Designing a nanobody against holo-[acyl-carrier-protein] synthase

The target is holo-[acyl-carrier-protein] synthase from Verrucomicrobiae.

Target sequence: MIFGTGIDIIDVARIGRVHSRWGEKFLNKFLRPDEIKYCQQQADPSPSIAARFAGKEAVSKAFGTGIGEKLNWHDLEIVHHERGRPMVRLHGKAKVLLMELGGKSVHISLSHSDGQAAAMAVLEG

Starting nanobody, numbered sequentially along its chain: QVQLVETGGGLVQAGGSLRLSCVASGGTSSIQSVGWFRQAPGKERDFVAGINLRSSNTYYQDSVKGRFTISRDNAKNTVYLQMNSLKPEDTAVYYCKAYPPNYRRPILLSGVWGRGTLVTVSS

A model of the two together, with the target as the first chain:
């Protein structure tokens, strides 16, 4: 059963400008260390950074909370399966929130172009 | 009103086992999920494990996965937490919390807490 859905779209260039200005200070606000490593291994990290921002926003919408007291940026981790399929790993408060909502799992899909990154999330229960 | 009573706490040596029980009474048909939480001295209450009574989905924090098992007996309105391979860091007051169905209210903070049962794991 689908308990919630979320979608988010973000401008890659905007992410790139903020990253250029603030560096790892910006990344540390919403990415976990392994996510930062992944993004920095890309020739152009901006699309991967933007996709993860959009991904975490989409997941927060699928939970119905947004990012805040019940769900923080670092409670979510975007990881890639062996075939490159993106998945979300839940930590800390996100595990509690999943149980409180009676959810089973969260699914994501990520996409980006030169200009935009998009993400969708489905809360399954 | 739903009421919850935890039992089964006590003193156990490291490596030992305990089984906690959370017995529900009053209005139990309105319970969707039961969670176990623990609070060590000077710490916040931390999630341990949970079960959805309708779907049988289970949830575990990483620190207890593989050592703790949550289960239920619907006939007795009881949820169990089997705790194996106990460590001194598992020492805490353990609480159960009951949650009503939450399908139309995705954030429902209200729930019913038990009074807690002390688990002490000696080294």
């Amino acid at each position: 059963m689908i308990f919630g859905t979320g979608i988010d779209i973000i401008d890659v260039a905007r992410i790139g400008r903020v990253h250029s200005r603030w560096g790892e200070k910006f990344l540390n606000k919403f990415l976990r260390p392994d996510e930062i490593k992944y993004c920095q291994q890309q020739a152009d990290p901006s699309p991967s950074i933007a996709a993860r921002f959009a991904g975490k926003e989409a997941v927060s919408k699928a939970f119905g909370t947004g990012i805040g007291e019940k769900l923080n940026w670092h409670d979510l981790e975007i990881v890639h399966h062996e075939r490159g399929r993106p998945m979300v790993r839940l930590h800390g408060k996100a595990k509690v929130l999943l149980m409180e909502l009676g959810g089973k799992s969260v699914h994501i899909s990520l996409s980006h172009s030169d200009g935009q990154a998009a993400a969708m999330a489905v809360l399954e229960g | 009103q739903v009421q919850l009573v935890e039992t089964g706490g006590g003193l156990v040596q490291a490596g030992g086992s305990l089984r906690l029980s959370c017995v529900a009474s009053g209005g139990t048909s309105s319970i969707q999920s039961v969670g176990w939480f623990r609070q060590a001295p000077g710490k916040e209450r931390d999630f341990v494990a949970g079960i959805n009574l309708r779907s049988s989905n289970t949830y575990y924090q990483d620190s207890v996965k593989g050592r703790f098992t949550i289960s239920r007996d619907n006939a007795k309105n009881t949820v169990y937490l089997q705790m194996n391979s106990l460590k001194p860091e598992d020492t805490a007051v353990y609480y159960c919390k009951a949650y009503p169905p939450n399908y139309r209210r995705p954030i429902l903070l209200s729930g019913v807490w038990g009074r807690g049962t002390l688990v002490t794991v000696s080294s």

All structures and outcomes here come from computed predictions, not from measurements.

Does S33G with Y103P make the nanobody's association with the target less stable? Yes, it is predicted to be less stable, so the starting design remains the parent, the best design so far. In CDR1, binder S33 only grazes target M99, while Y103 in CDR3 has no lasting contact. The variant cannot be placed reliably on the target. Glycine loosens a backbone and proline restricts it, so altered loop shapes may be responsible.

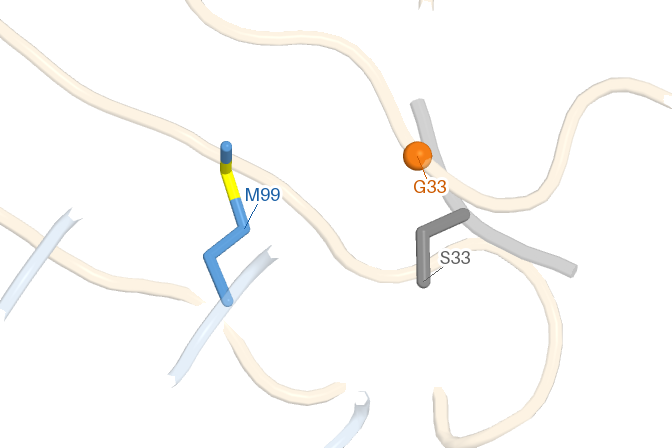
S33G near target M99, with the old side chain in gray, the new one in orange and target residues in blue. The close-ups each come from a single predicted structure, whose polar contacts are dashed; the text goes by what most predictions agree on, which may be fewer bonds.

Which way does binding move with N102S? Predicted binding stays about level, and the parent is kept. In CDR3, binder N102 hydrogen-bonds to the backbone of target E100. The shorter serine bonds to the backbone of neighboring L101 instead and rests against that residue. One small polar contact appears to stand in for another.

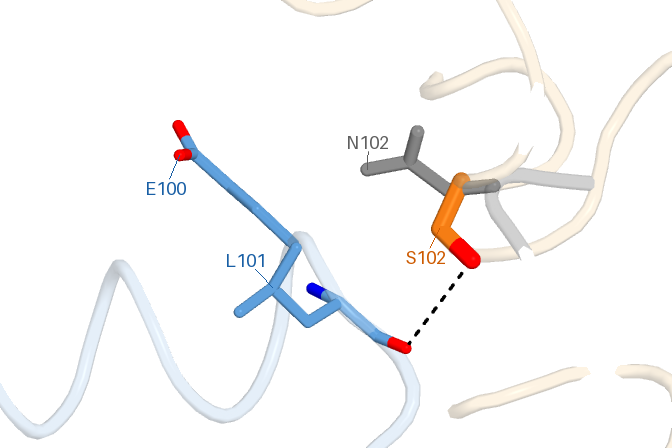
N102S beside target E100 and L101.

Does S33T with Y99E disrupt association? Yes, the modelled association suffers, and both substitutions are dropped. Binder S33 skims target M99, whereas Y99 in CDR3 lies against M99 and E100 and hydrogen-bonds to the latter. No dependable pose emerges for the variant. Glutamate removes the aromatic surface and brings a negative charge near target E100, a plausible penalty, although the threonine may contribute too.

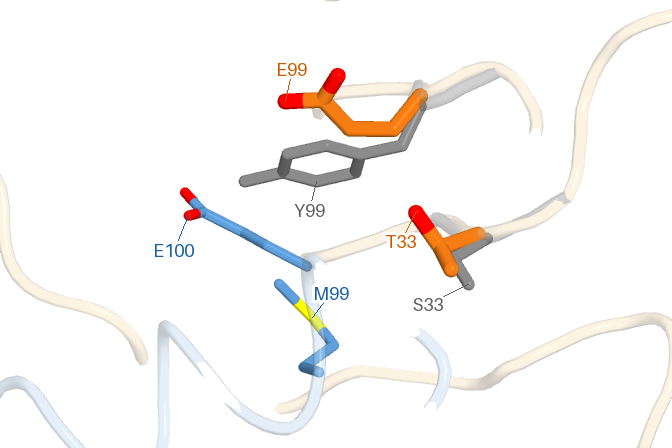
Y99E and S33T laid onto the parent's pose, with target M99 and E100.

Is N52F with Y99D a gain or a loss for binding? A loss, by prediction, so the parent stays. Binder N52 in CDR2 sits just within reach of target G102, and Y99 covers target M99 and E100. The variant's placement is uncertain. Aspartate could be repelled by target E100, and phenylalanine could crowd G102, but this round cannot separate the two.

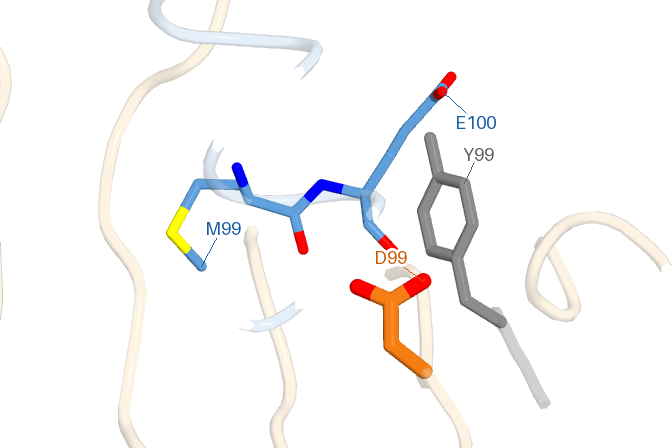
Y99D with target M99 and E100.

If the budget covers only variants that improve binding, does P100I with G111A qualify? It doesn't; predicted binding goes down, and neither is kept. These binder CDR3 positions have no consistent contact with the target in the parent, and the variant finds no convincing pose. Contacts do not explain the loss, though proline and glycine may help shape the loop.

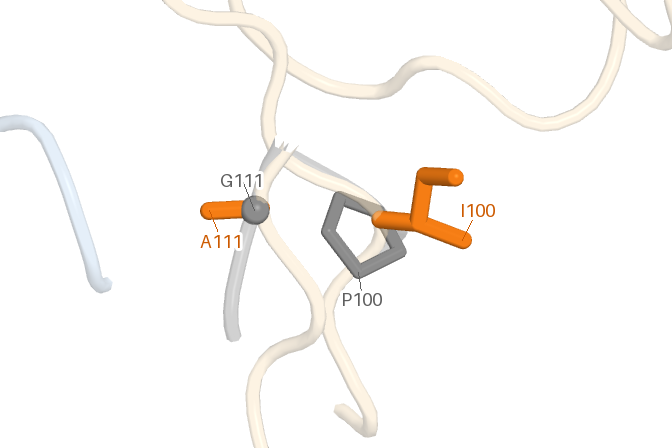
P100I and G111A laid onto the parent's pose, with no target residue close enough to draw.

Does S33Y make the complex less stable? Yes, its computed stability falls, and the parent is retained. Binder S33 lightly brushes target M99, and with tyrosine there the nanobody has no well-defined position. This substitution comes alone, so the loss belongs to it. A large, rigid ring probably does not fit the space beside target M99.

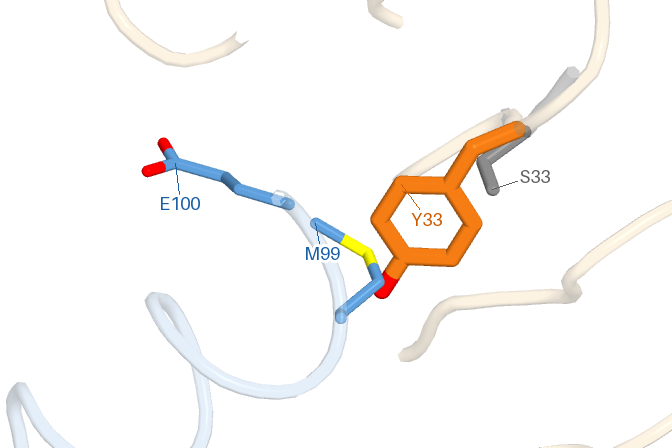
S33Y laid onto the parent's pose, near target M99 and E100.

In which direction does N52R with Y59S take binding? Downward: binding is predicted to deteriorate, and the pair is discarded. Binder N52 hardly reaches target G102, but Y59, also in CDR2, presses against target L98, M99 and G103 and hydrogen-bonds to the G103 backbone. The variant's contacts cannot be read with confidence. Serine is probably too short to replace that ring, and arginine may be unwelcome near the positive charge of target K104.

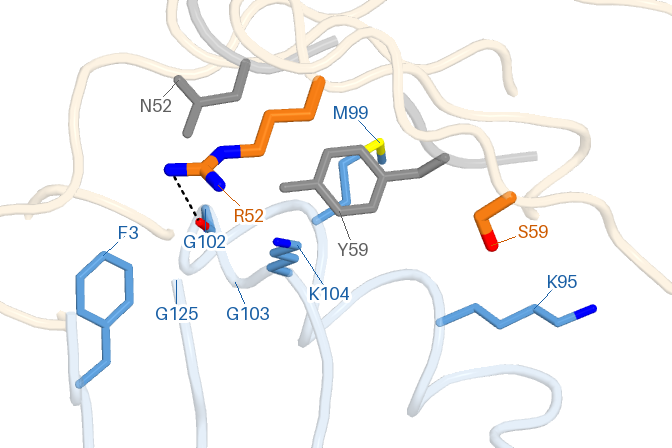
Y59S and N52R among target residues including K95, M99, G102, G103 and K104.

Is association disrupted by S33H with Y59F? Yes, in the prediction it is, and the parent stands. Phenylalanine keeps the ring of binder Y59 but lacks the hydroxyl that can bond to the backbone of target G103. Histidine meanwhile puts a ring where binder S33 just meets target M99. With two substitutions and no trustworthy pose, either could be the cause.

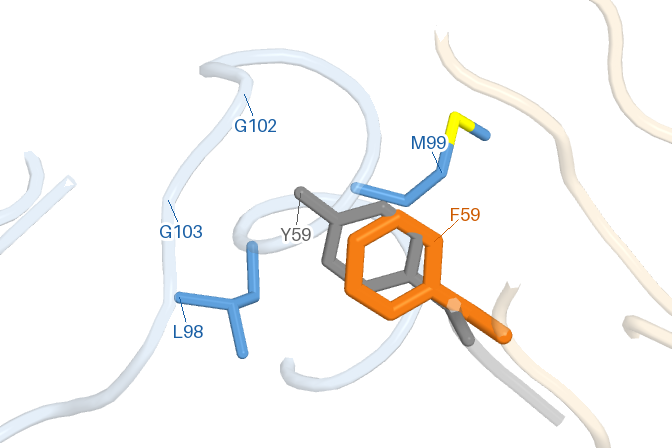
Y59F with target L98, M99, G102 and G103.

Would you call Y59H a gain or a loss? Seemingly a loss for predicted binding, so tyrosine stays. The parent's contacts with target L98, M99 and G103 give way to an uncertain placement. Histidine is aromatic and can form hydrogen bonds, but it is shorter and more polar. This isolated substitution suggests that binder position 59 benefits from tyrosine's reach, its broader nonpolar face, or both.

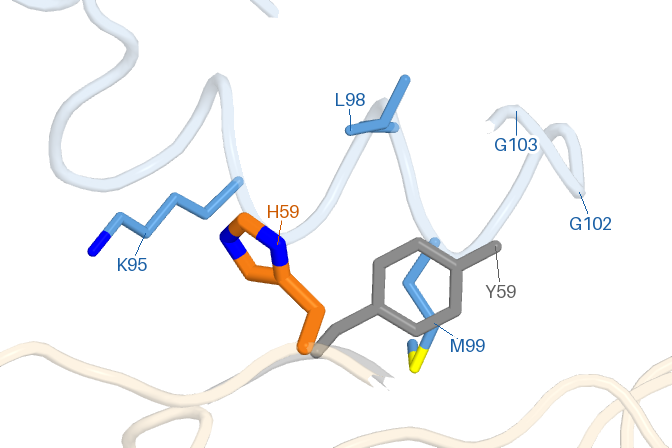
Y59H laid onto the parent's pose, with target K95, L98, M99, G102 and G103.

Does N57I with I107R earn a place on a budget reserved for better binders? It does; predicted binding rises sharply, and this variant becomes the parent. In CDR2, binder N57 only skirts target G102, G103 and K104, whereas isoleucine settles against K104, plausibly along the lysine's hydrocarbon stem. In CDR3, binder I107 rests on target T65, but arginine finds no regular partner. Binder Y99 also loses its hydrogen bond to target E100. The new packing at 57 is the most visible explanation, though neither substitution is tested alone.

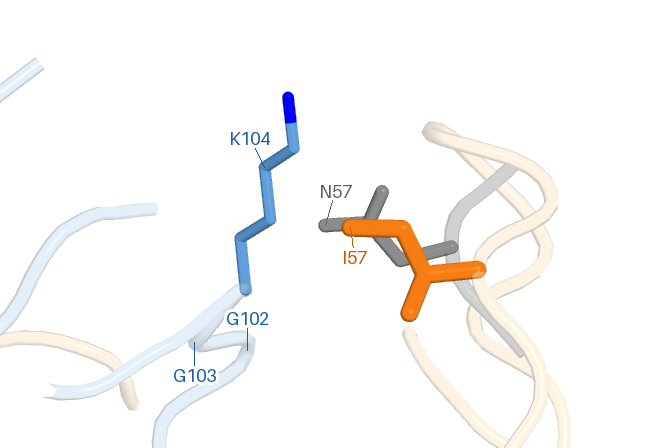
N57I with target G102, G103 and K104.

Does S33M with Y99F leave the association less stable? Yes, it is predicted to be far less stable than the new parent's, and neither is carried forward. Binder S33 grazes target M99, Y99 lies on M99 and E100, and the variant has no reliable pose. The long methionine may crowd this patch. Losing the tyrosine hydroxyl may also matter, although its bond to target E100 is already absent in the parent.

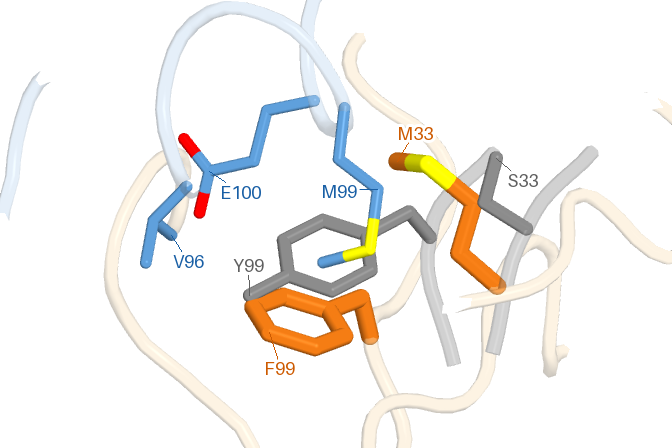
Y99F and S33M with target V96, M99 and E100.

Which way does G111D shift binding? Downward, according to the computation, so glycine is retained. Neither residue makes a persistent target contact from this binder CDR3 position, leaving the result unexplained by contacts. Since the earlier variant containing G111A also fares worse, the loop may depend on glycine's backbone freedom.

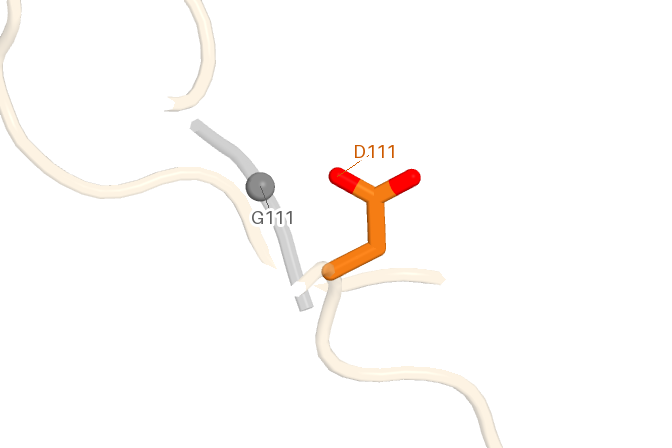
G111D, with no target residue near enough to be shown.

Does Q32N with S33A disrupt the association? No, association is predicted to be promoted, and both substitutions enter the parent. In CDR1, binder N32 keeps the hydrogen bond that glutamine makes to the backbone of target E100, and A33 nestles against M99, which serine only brushes. Elsewhere, binder N52 gains a bond to the target M99 backbone and contact with G102, while binder Y99 now reaches target V96. A nonpolar methyl group suits methionine, and the two substitutions together may let the nanobody sit more snugly.

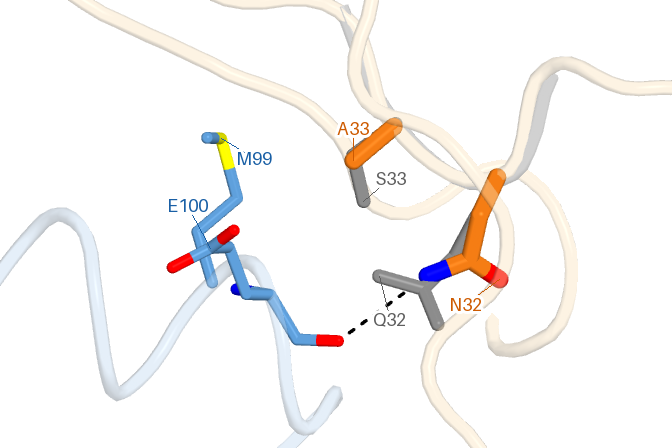
Q32N and S33A with target M99 and E100, the old binder laid onto the new pose.

Does I57Q with R107F look like a gain or a loss? It looks like a loss in modelled binding, and the parent is unchanged. Binder I57 leans on target K104, while glutamine makes only glancing contact with G102, G103 and K104, much as asparagine does. At binder position 107, arginine and phenylalanine alike scarcely reach target K70. This again points toward nonpolar packing at 57, without isolating it.

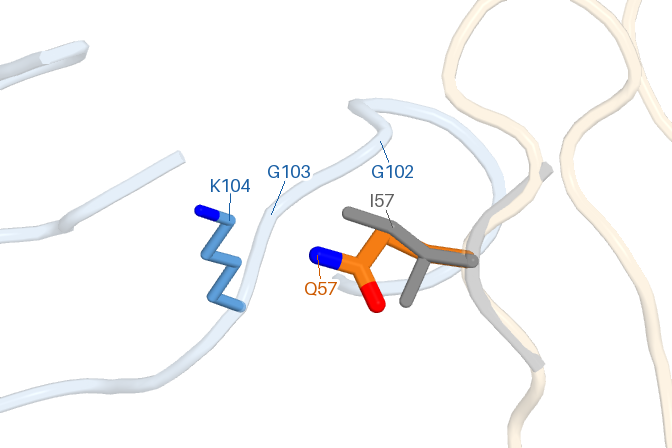
I57Q beside target G102, G103 and K104.

With funds only for improved binding, does Y99D with R107I qualify? It doesn't; binding is expected to fall, and the pair is set aside. Binder Y99 spans target V96, M99 and E100 in the parent, but the variant adopts a different pose. There, D99 contacts target Q42 and A43 and bonds to the backbones of A43 and D44, while binder position 107 leaves the edge of target K70 for Y38. Trading the ring for a negative charge may make the original site less attractive.

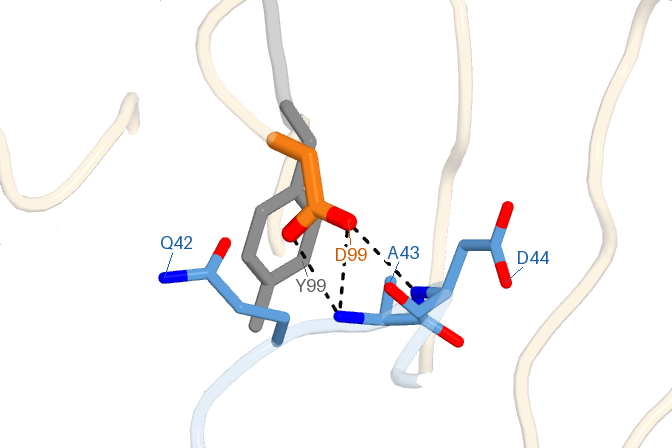
Y99D with target Q42, A43 and D44, the old binder laid onto the new pose.

Does A33I with V34I destabilize the complex? No, predicted stability is about the same, and the parent is kept. In CDR1, binder I33 reaches target E100 as well as M99, while position 34 gives up its faint contact with M99. Binder N32 loses its bond to target E100, and framework residues F37 and F47 lose their packing with target V96 and K95, respectively. Gains and losses seem to cancel, so position 33 can accept some extra bulk in this setting.

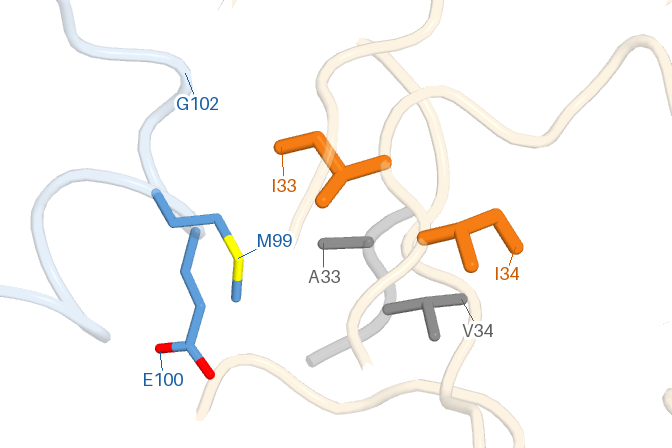
A33I and V34I with target M99, E100 and G102.

In which direction does binding change with S55N? Upward: predicted binding improves, and the substitution is adopted. In CDR2, binder S55 only just meets target G102, whereas asparagine hydrogen-bonds to its backbone. Glycine has no side chain to shield its backbone, and the longer amide probably spans a gap that serine cannot.

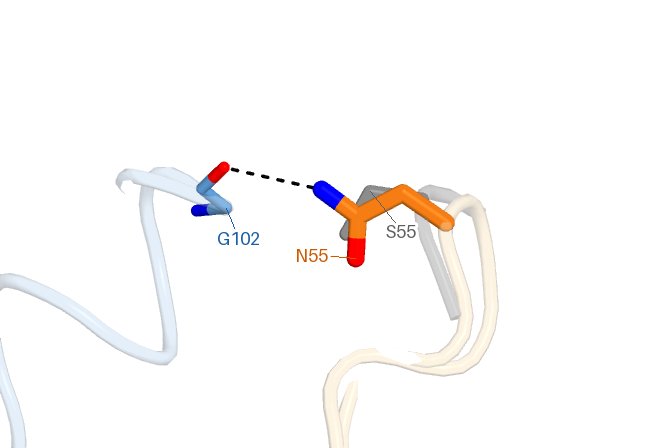
S55N beside target G102.

Which design comes out best overall? It is the one carrying Q32N, S33A, S55N, N57I and I107R, which has a confidently modelled interface and is predicted to bind far better than the start.

Final sequence: QVQLVETGGGLVQAGGSLRLSCVASGGTSSINAVGWFRQAPGKERDFVAGINLRNSITYYQDSVKGRFTISRDNAKNTVYLQMNSLKPEDTAVYYCKAYPPNYRRPRLLSGVWGRGTLVTVSS

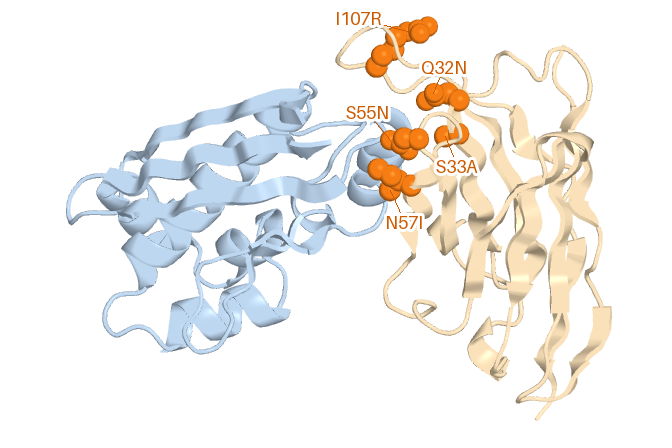
The whole final complex, with the target in pale blue, the binder in pale orange and side chains that differ from the start as orange spheres.

What does this target want from a binder? The predictions favor nonpolar cover for the target helix around V96, L98 and M99. Binder F37, F47, Y59 and Y99 supply aromatic surfaces, and A33 adds a compact contact with target M99. Around them, the favored design bonds to the target's backbone: binder N32 to E100, N52 to M99, N55 to G102 and Y59 to G103. Target K95 takes a salt bridge from binder D62 and a hydrogen bond from the Y60 backbone, while target K104 appears to suit a nonpolar neighbor such as I57. In CDR3, binder R105 bonds to the backbones of target F3 and A62, and L108 rests on target K70.

The predictions disfavor tyrosine at binder position 33, histidine at 59 and aspartate at 111, each tested alone. Less directly, paired substitutions argue against replacing Y99, especially with an acid near target E100, against other replacements of Y59, and against altering prolines and glycines in CDR3, even where they make no contact with the target.